The sulfur reduction protein DsrE from Sulfobacillus offers a binder a patch where several kinds of chemistry sit side by side. Acidic side chains (E32, D35, D36, E66) lie close to a lysine (K38), to exposed nonpolar residues (L67, F70), to a glycine (G68) that has no side chain to offer, and to stretches of backbone with free hydrogen-bonding groups. A good partner must answer charge with charge, cover the greasy parts, and avoid burying polar groups that find no mate. The binder here is a nanobody, a single antibody domain that makes contact through three loops, CDR1 to CDR3. Every structure and outcome below is computed, a model's opinion of the interface and not a laboratory measurement, so whether any of these designs really binds is unknown.

Target, DsrE: MAKLLVLIVSGPNDPAKVKAGLGFSIVSQQSEQVDDVKICFFADGVEVLAPGAIQPFESLIHKVQELGIFTMACQLHAEQKHLDDVIRKEQPTIDLHYVGEDLVKALTEGYQFVSF

Starting nanobody: EVQLVESGGGLVEAGGSLRLSCVASGLTSDNYVMAWFRQVPGQEREFVSHILWRYGTAYYADSVKGRFTISRDNAKNAMYLQMNELKPDDTAVYYCAAVVKKKRPVTDPEAYAFWGQGTQVTVSS

A model of the two together, with the target as the first chain:
């Protein structure tokens, strides 16, 4: 059975790609053919989580949380954009950390990567 | 066979604290959700909190946020619910639940395949 890591690399200025990534994560988690789904907000994707930018995506993010999909965000990219403190405060259910080792570990555990 | 055994319920005065435990056996994967539900007679089971076992990520119902903390101990296969600032409205039978395949919303009791027998929590005013 498949294991999926969804990289959200598009920022809030490309809402169709962000929504597609979140929506695909939801559909995949509900599929009998998928054992696990992880989401990582990466690069410009961390901007999606900022106050003022997150609102178009809140219903999808809520569904992701309801389905128990593990969600992380790259602390390095958030720091470079000066968003790390506000994301940590406003989005406590999203695991904000330096994700590089987690991404490598997911590769070695057989996760298939799909970027949006 | 999966078995879930709750403990730690009891009588406590309003404003007090209790810690519930749930010991699990028979789960062969770490990719599962464990949850606490509670039930008042004549009402449906209400979601309280869940934890993604593999990651330790916790989620809470709005009514208990800031007062309750869910945690896990992998070595003991145990989940805990620390309940602080207890109110009479928290009076209920508390159930431990588990599911491996997360196909339904994990706040829905129908999502869960395995249930404990429950432990009574009574909060006096």
């Amino acid at each position: 059975m498949a294991k999926l890591l969804v990289l959200i690399v598009s920022g809030p200025n490309d809402p169709a790609k962000v929504k597609a990534g979140l929506g695909f994560s939801i559909v995949s988690q509900q599929s009998e053919q998928v054992d696990d789904v992880k989401i990582c907000f990466f690069a410009d994707g961390v901007e999606v989580l900022a106050p003022g930018a997150i609102q178009p995506f809140e219903s999808l993010i809520h569904k992701v949380q309801e389905l128990g999909i593990f969600t992380m965000a790259c602390q390095l990219h958030a720091e470079q954009k000066h968003l790390d403190d506000v994301i940590r405060k406003e989005q406590p259910t999203i695991d904000l950390h330096y994700v590089g080792e987690d991404l490598v570990k997911a590769l070695t555990e057989g996760y298939q990567f799909v970027s949006f | 066979e999966v078995q879930l055994v709750e403990s730690g319920g009891g009588l406590v005065e309003a404003g007090g604290s209790l810690r519930l435990s749930c010991v699990a056996s028979g789960l062969t994967s770490d990719n599962y959700v464990m949850a606490w539900f509670r039930q008042v007679p004549g009402q449906e089971r209400e979601f309280v909190s869940h934890i993604l076992w593999r990651y330790g990520t916790a989620y809470y119902a709005d009514s208990v946020k800031g007062r309750f903390t869910i945690s896990r101990d992998n070595a003991k296969n145990a989940m805990y619910l620390q309940m602080n600032e207890l109110k009479p409205d928290d009076t209920a039978v508390y159930y431990c639940a588990a599911v491996v395949k997360k196909k339904r919303p994990v706040t829905d009791p129908e999502a869960y395949a395995f249930w404990g027998q429950g432990t009574q929590v009574t909060v006096s005013s």

Residues are numbered sequentially along each chain as shown, not by an antibody scheme. In the starting model, CDR2 lays L52 against the target's G68 and F70, Y55 against K38 and F70 with a hydrogen bond to D36, and Y59 against Q65 and T93. CDR3 brings K102 to D36 as a salt bridge and pairs the backbone of V106 with the backbone of E66. Each mutant below changes the best design so far, called the baseline.

The first edit is K to E at position 103, in CDR3. According to the structural model, this edit decreases binding to the target. In the baseline, the K103 side chain hydrogen-bonds to the backbone of the target's S31 and V34 and lies against E32. With E103 the model no longer settles on a trustworthy arrangement, so there are no new contacts to read. A likely reason is charge: the edit puts a negative group beside an already acidic stretch. The baseline keeps K103.

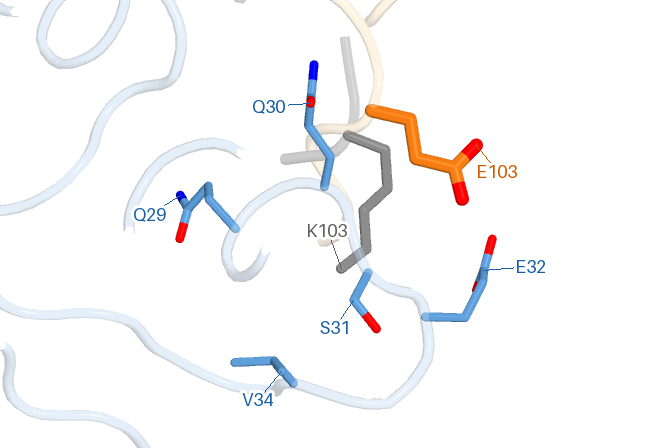
The K to E edit at position 103, with the old side chain in gray, the new one in orange and target residues Q29, Q30, S31, E32 and V34 in blue. The close-ups each come from a single predicted structure, whose polar contacts are dashed; the text follows the consensus of the predictions, so the two can differ.

The next edit is H to F at position 50, in CDR2. By the model's reckoning, the F50 mutant is a far stronger binder than the baseline. H50 only grazes the target's Q65, and F50 makes light contact with Q65 and G68. So small a change in contacts does not account for so large a predicted gain. One plausible contribution is that a nonpolar ring gives up less than histidine when it leaves water. F50 joins the baseline.

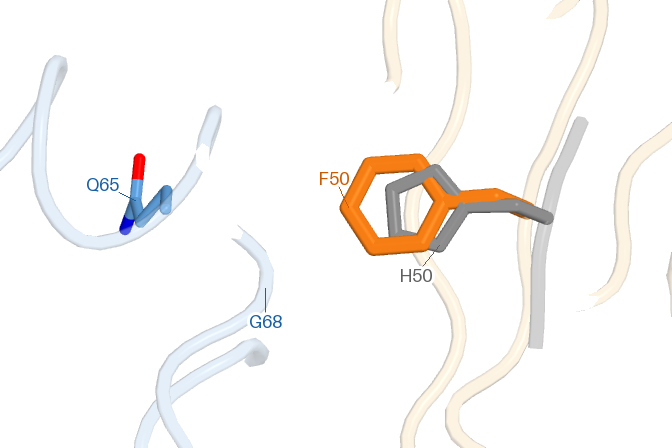
The H to F edit at position 50, beside target residues Q65 and G68.

At position 55, in CDR2, the edit is Y to D. The D55 mutant's predicted affinity for the target drops sharply. Y55 hydrogen-bonds to the target's D36 and covers K38 and F70, whereas the model finds no dependable placement for the D55 complex. Aspartate has no ring to lay over F70, and its negative charge would probably be unwelcome near D36. Y55 stays.

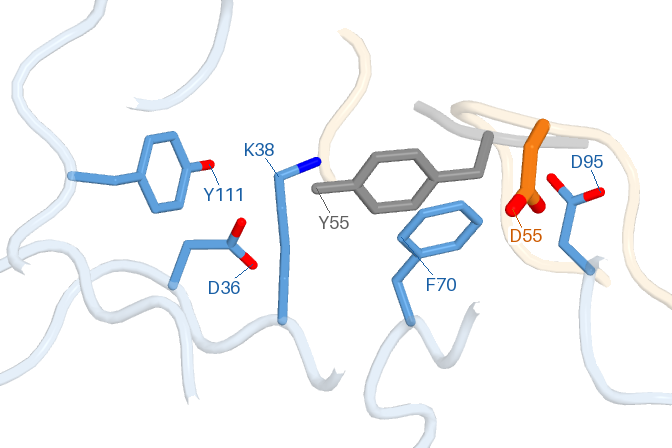
The Y to D edit at position 55, with target residues D36, K38, F70, D95 and Y111.

The same position is then changed from Y to I. According to the structural model, this edit strongly decreases binding to the target. Again the complex cannot be placed with confidence, so the contacts of I55 remain unknown. Isoleucine is greasy enough for F70, but it has neither an aromatic ring nor a hydroxyl, which suggests that nonpolar character alone does not replace tyrosine here. The baseline is unchanged.

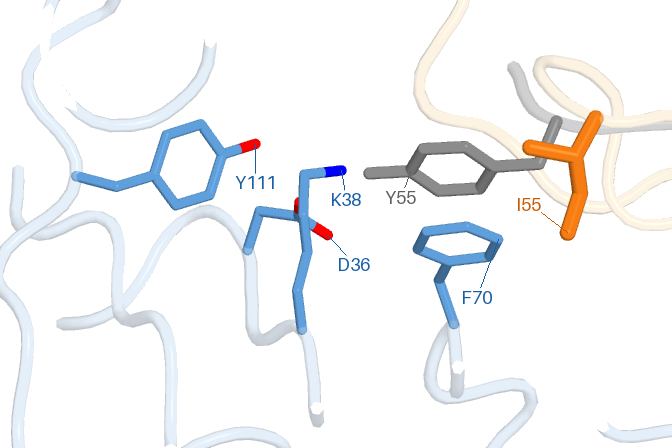
The Y to I edit at position 55, with target residues D36, K38, F70 and Y111.

In CDR3, the edit is V to L at position 106. By the model's reckoning, the L106 mutant is a stronger binder than the baseline. The backbone pairing with the target's E66 survives, and the longer side chain now reaches L67, one nonpolar group against another. The neighbors rearrange too. K102 takes up the salt bridge with D36 and hydrogen-bonds to the backbone of G68, and K103 gains the backbone of Q29, while R54 gives up D36 and Y111 and K101 gives up the backbone of V34. The added nonpolar contact is a reasonable explanation, though the shifts around it may matter as much. L106 joins F50 in the baseline.

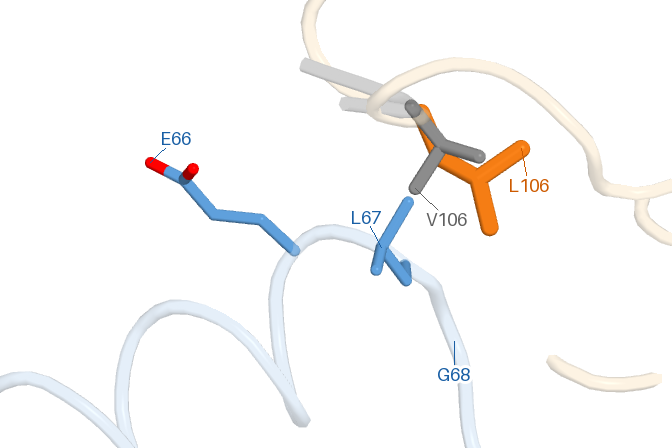
The V to L edit at position 106, with target residues E66, L67 and G68.

Position 106 is next changed from L to I. The I106 mutant's predicted affinity for the target falls steeply. Locally little seems amiss: the backbone pairing with E66 persists, and I106 touches both L67 and G68. The differences lie nearby, where K102 loses the backbone of G68, and K103 leaves Q29 and Q30 for a salt bridge with E32. Isoleucine is as nonpolar as leucine but branches closer to the backbone, so shape may be what disturbs the loop; the contacts alone do not settle it. L106 stays.

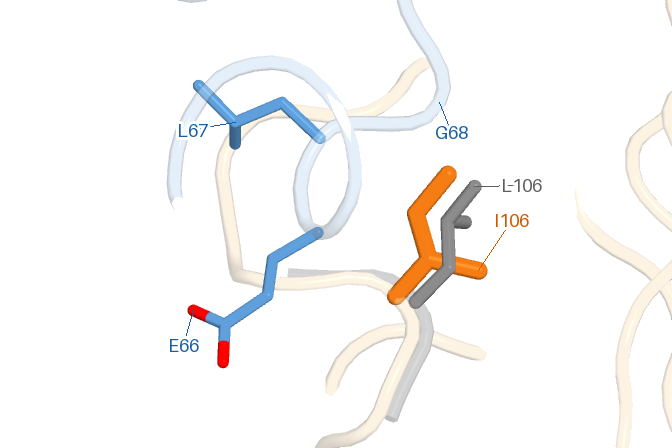
The L to I edit at position 106, with target residues E66, L67 and G68.

Back in CDR2, the edit is Y to M at position 55. According to the structural model, it strongly decreases binding to the target. In the current baseline, Y55 hydrogen-bonds to K38 and covers both K38 and F70. M55 keeps only F70, and the contacts of F50 with G68 and of L52 with F70 disappear as well. Methionine is flexible and nonpolar, and probably cannot stand in for a ring with a hydroxyl. The baseline keeps Y55.

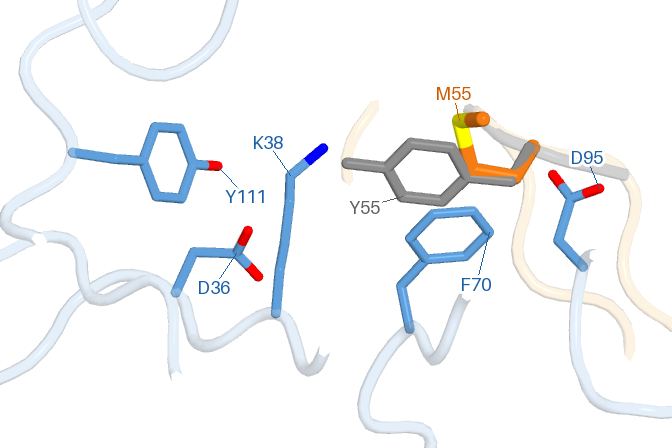
The Y to M edit at position 55, with target residues D36, K38, F70, D95 and Y111.

At position 52, also in CDR2, the edit is L to Y. By the model's reckoning, the Y52 mutant is a far weaker binder than the baseline. L52 rests on the target's G68 and F70. Y52 stays on F70 and adds a hydrogen bond to the backbone of G68, and N31 gains bonds to D36 and K38. Against that, F50 loses G68, Y59 loses Q65, K102 loses the backbone of G68, and R54 comes near the target's K105, like charge facing like. The bulkier side chain may be crowding its neighbors out of place. L52 stays.

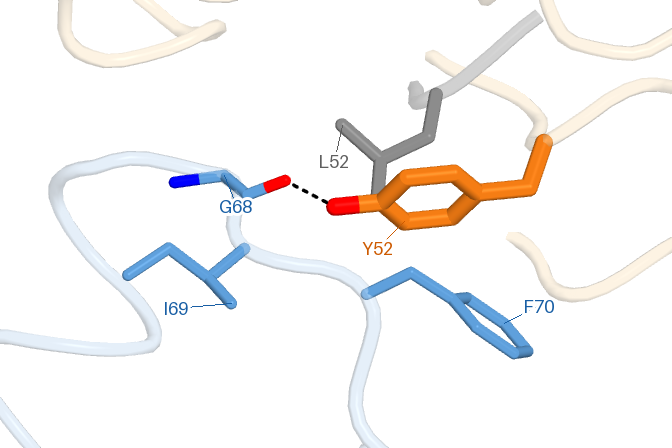
The L to Y edit at position 52, with target residues G68, I69 and F70.

At the far end of CDR2, the edit is Y to D at position 59. The D59 mutant's predicted affinity for the target decreases greatly. Y59 covers the target's Q65 and T93, and D59 holds on to nothing consistently. Contacts from F50 to G68, L52 to F70 and T57 to T93 go too, while K103 picks up a salt bridge with E32. A short, charged side chain likely cannot cover the surface that the tyrosine ring does. Y59 is retained.

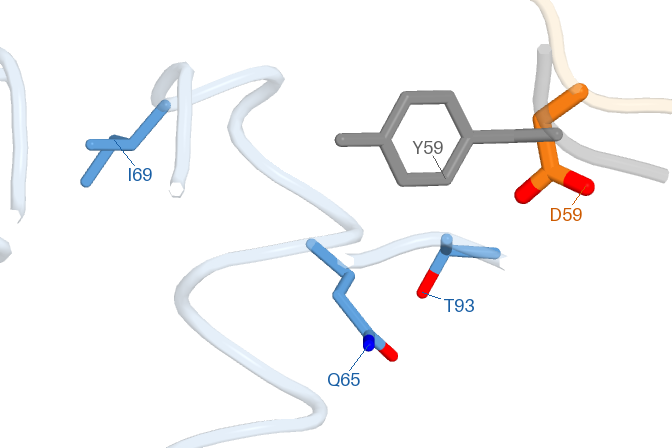
The Y to D edit at position 59, with target residues Q65, I69 and T93.

Position 50 is now changed from F to W. According to the structural model, this edit decreases binding to the target. W50 still lies against G68, as F50 does, so the listed contacts do not explain the loss. The extra bulk of tryptophan may simply fit less well. F50 stays in the baseline.

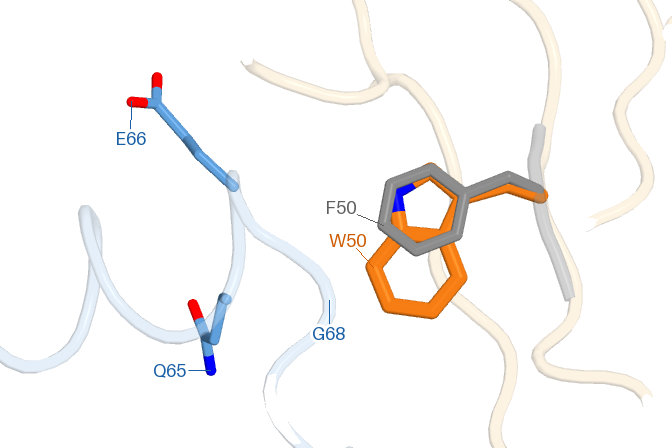
The F to W edit at position 50, with target residues Q65, E66 and G68.

In CDR3, the edit is R to K at position 104. By the model's reckoning, the K104 mutant is about as good a binder as the baseline. R104 makes only glancing contact with the target's L67, and K104 does much the same with E66 and L67. The positive charge is kept and little contact is at stake, so a neutral result is unsurprising. The baseline keeps R104.

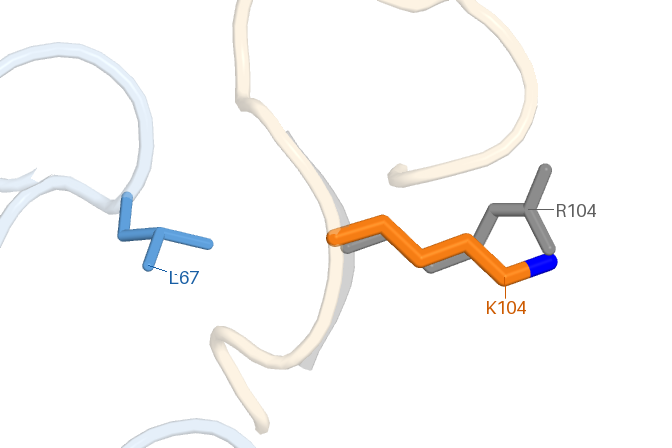
The R to K edit at position 104, with target residue L67.

At position 106, the edit is L to H. The H106 mutant's predicted affinity for the target is much reduced. The backbone pairing with E66 and the contact with L67 remain, and the histidine side chain even adds a hydrogen bond to the backbone of L67. Elsewhere, K102 loses the backbone of G68, and K103 trades the backbone of Q29 and S31 for a salt bridge with E32. A polar ring is probably a poorer match for L67 than leucine, and the new hydrogen bond does not make up for it. L106 stays.

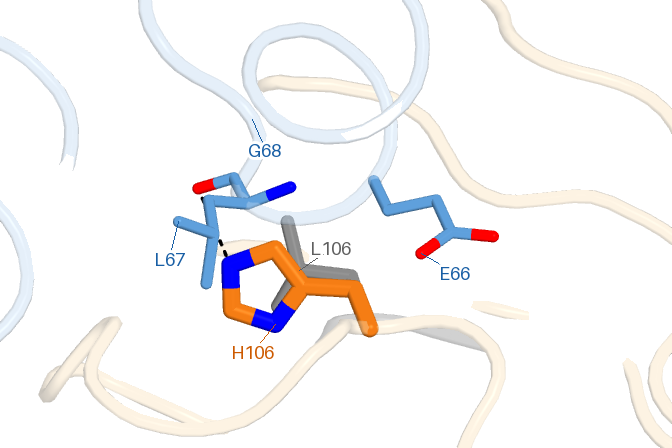
The L to H edit at position 106, with target residues E66, L67 and G68.

Position 50 is changed from F to Y. According to the structural model, this edit decreases binding to the target. Y50 stays against G68 and gains a hydrogen bond to the backbone of Q65, yet the prediction is still worse. The added hydroxyl may cost more to bury than its bond returns. The baseline keeps F50.

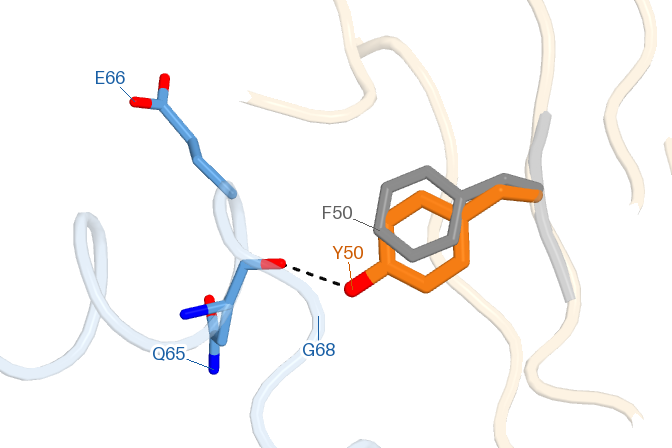
The F to Y edit at position 50, with target residues Q65, E66 and G68.

The same position is changed from F to V. By the model's reckoning, the V50 mutant is a far weaker binder than the baseline. V50 has no lasting contact with the target, and L52 loses F70. Valine is nonpolar but small, probably too small to reach G68 as the phenylalanine ring does. F50 remains.

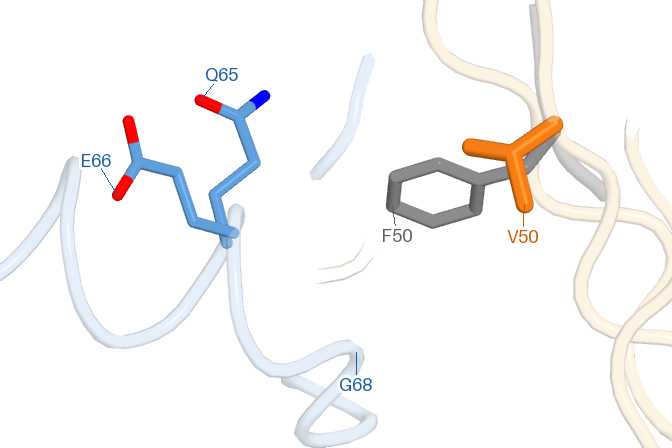
The F to V edit at position 50, with target residues Q65, E66 and G68.

At position 55, the edit is Y to R. The R55 mutant's predicted affinity for the target decreases severely. R55 still lies on F70 and forms salt bridges with the target's D95 and D102, but the hydrogen bond and contact with K38 are gone, F50 loses G68, and R54 sits near the target's K105. Adding positive charge close to K38 is probably unfavorable, and the new salt bridges do not compensate. The baseline keeps Y55.

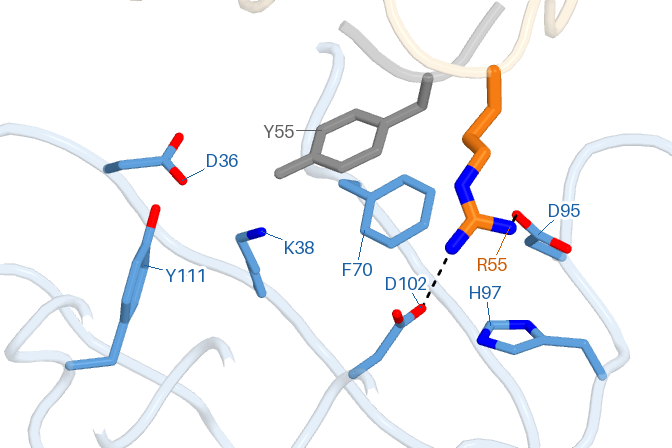
The Y to R edit at position 55, with target residues D36, K38, F70, D95, H97, D102 and Y111.

Position 55 is also changed from Y to W. According to the structural model, this edit decreases binding to the target, though less drastically than the other replacements tried here. W55 keeps F70 but loses both the hydrogen bond and the contact with K38, and F50 loses G68. Keeping an aromatic ring may soften the loss, while the missing hydroxyl may help explain why there is one. The baseline stands.

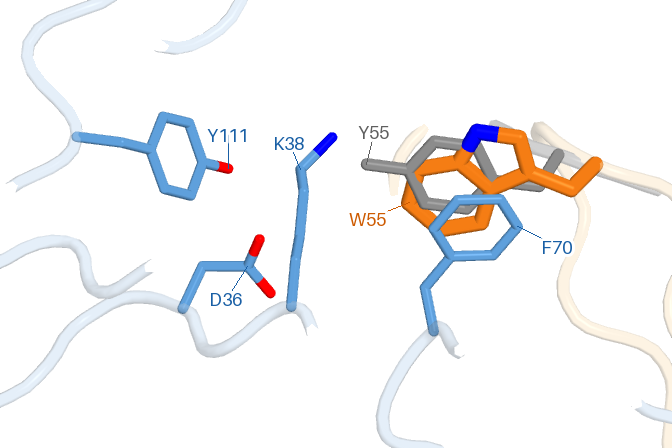
The Y to W edit at position 55, with target residues D36, K38, F70 and Y111.

The best design overall is therefore the starting nanobody with two edits, H to F at position 50 and V to L at position 106. It is predicted to be a far stronger binder than the start, and the model is moderately confident in its interface.

Final nanobody: EVQLVESGGGLVEAGGSLRLSCVASGLTSDNYVMAWFRQVPGQEREFVSFILWRYGTAYYADSVKGRFTISRDNAKNAMYLQMNELKPDDTAVYYCAAVVKKKRPLTDPEAYAFWGQGTQVTVSS

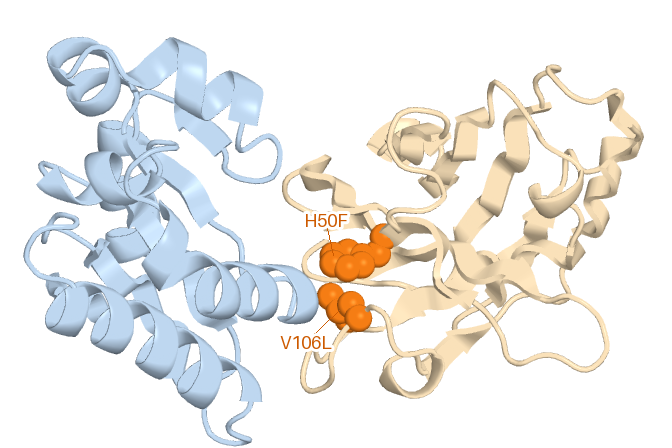
The whole final complex, with the target in pale blue, the nanobody in pale orange and the side chains that differ from the start as orange spheres.

What this target wants, so far as the predictions show, is a mostly nonpolar and aromatic CDR2 beside a positively charged CDR3. Position 55 is the most thoroughly tested: tyrosine, which offers both a ring for F70 and a hydroxyl, is favored over every replacement, and tryptophan is the least damaging of them. Position 50 favors phenylalanine, with histidine, tryptophan, tyrosine and valine all predicted to be worse, so a nonpolar ring of moderate size seems to suit the ground near G68. Position 52 favors leucine over tyrosine, and position 59 favors tyrosine over aspartate, though each rests on a single comparison.

In CDR3, position 106 favors leucine against L67. Valine, isoleucine and histidine all keep the backbone pairing with E66 and still fare worse, so that pairing is not enough by itself. Position 103 favors lysine over glutamate among the target's acidic residues and exposed backbone. K102, which bridges to D36, looks useful but is never tested by substitution. Position 104 tolerates either arginine or lysine.

The predictions advise against negative charge at positions 55, 59 and 103, and against trading a well-fitted side chain for one that merely adds a hydrogen bond or salt bridge. Y52, H106, Y50 and R55 all gain such contacts and are all predicted to bind less well.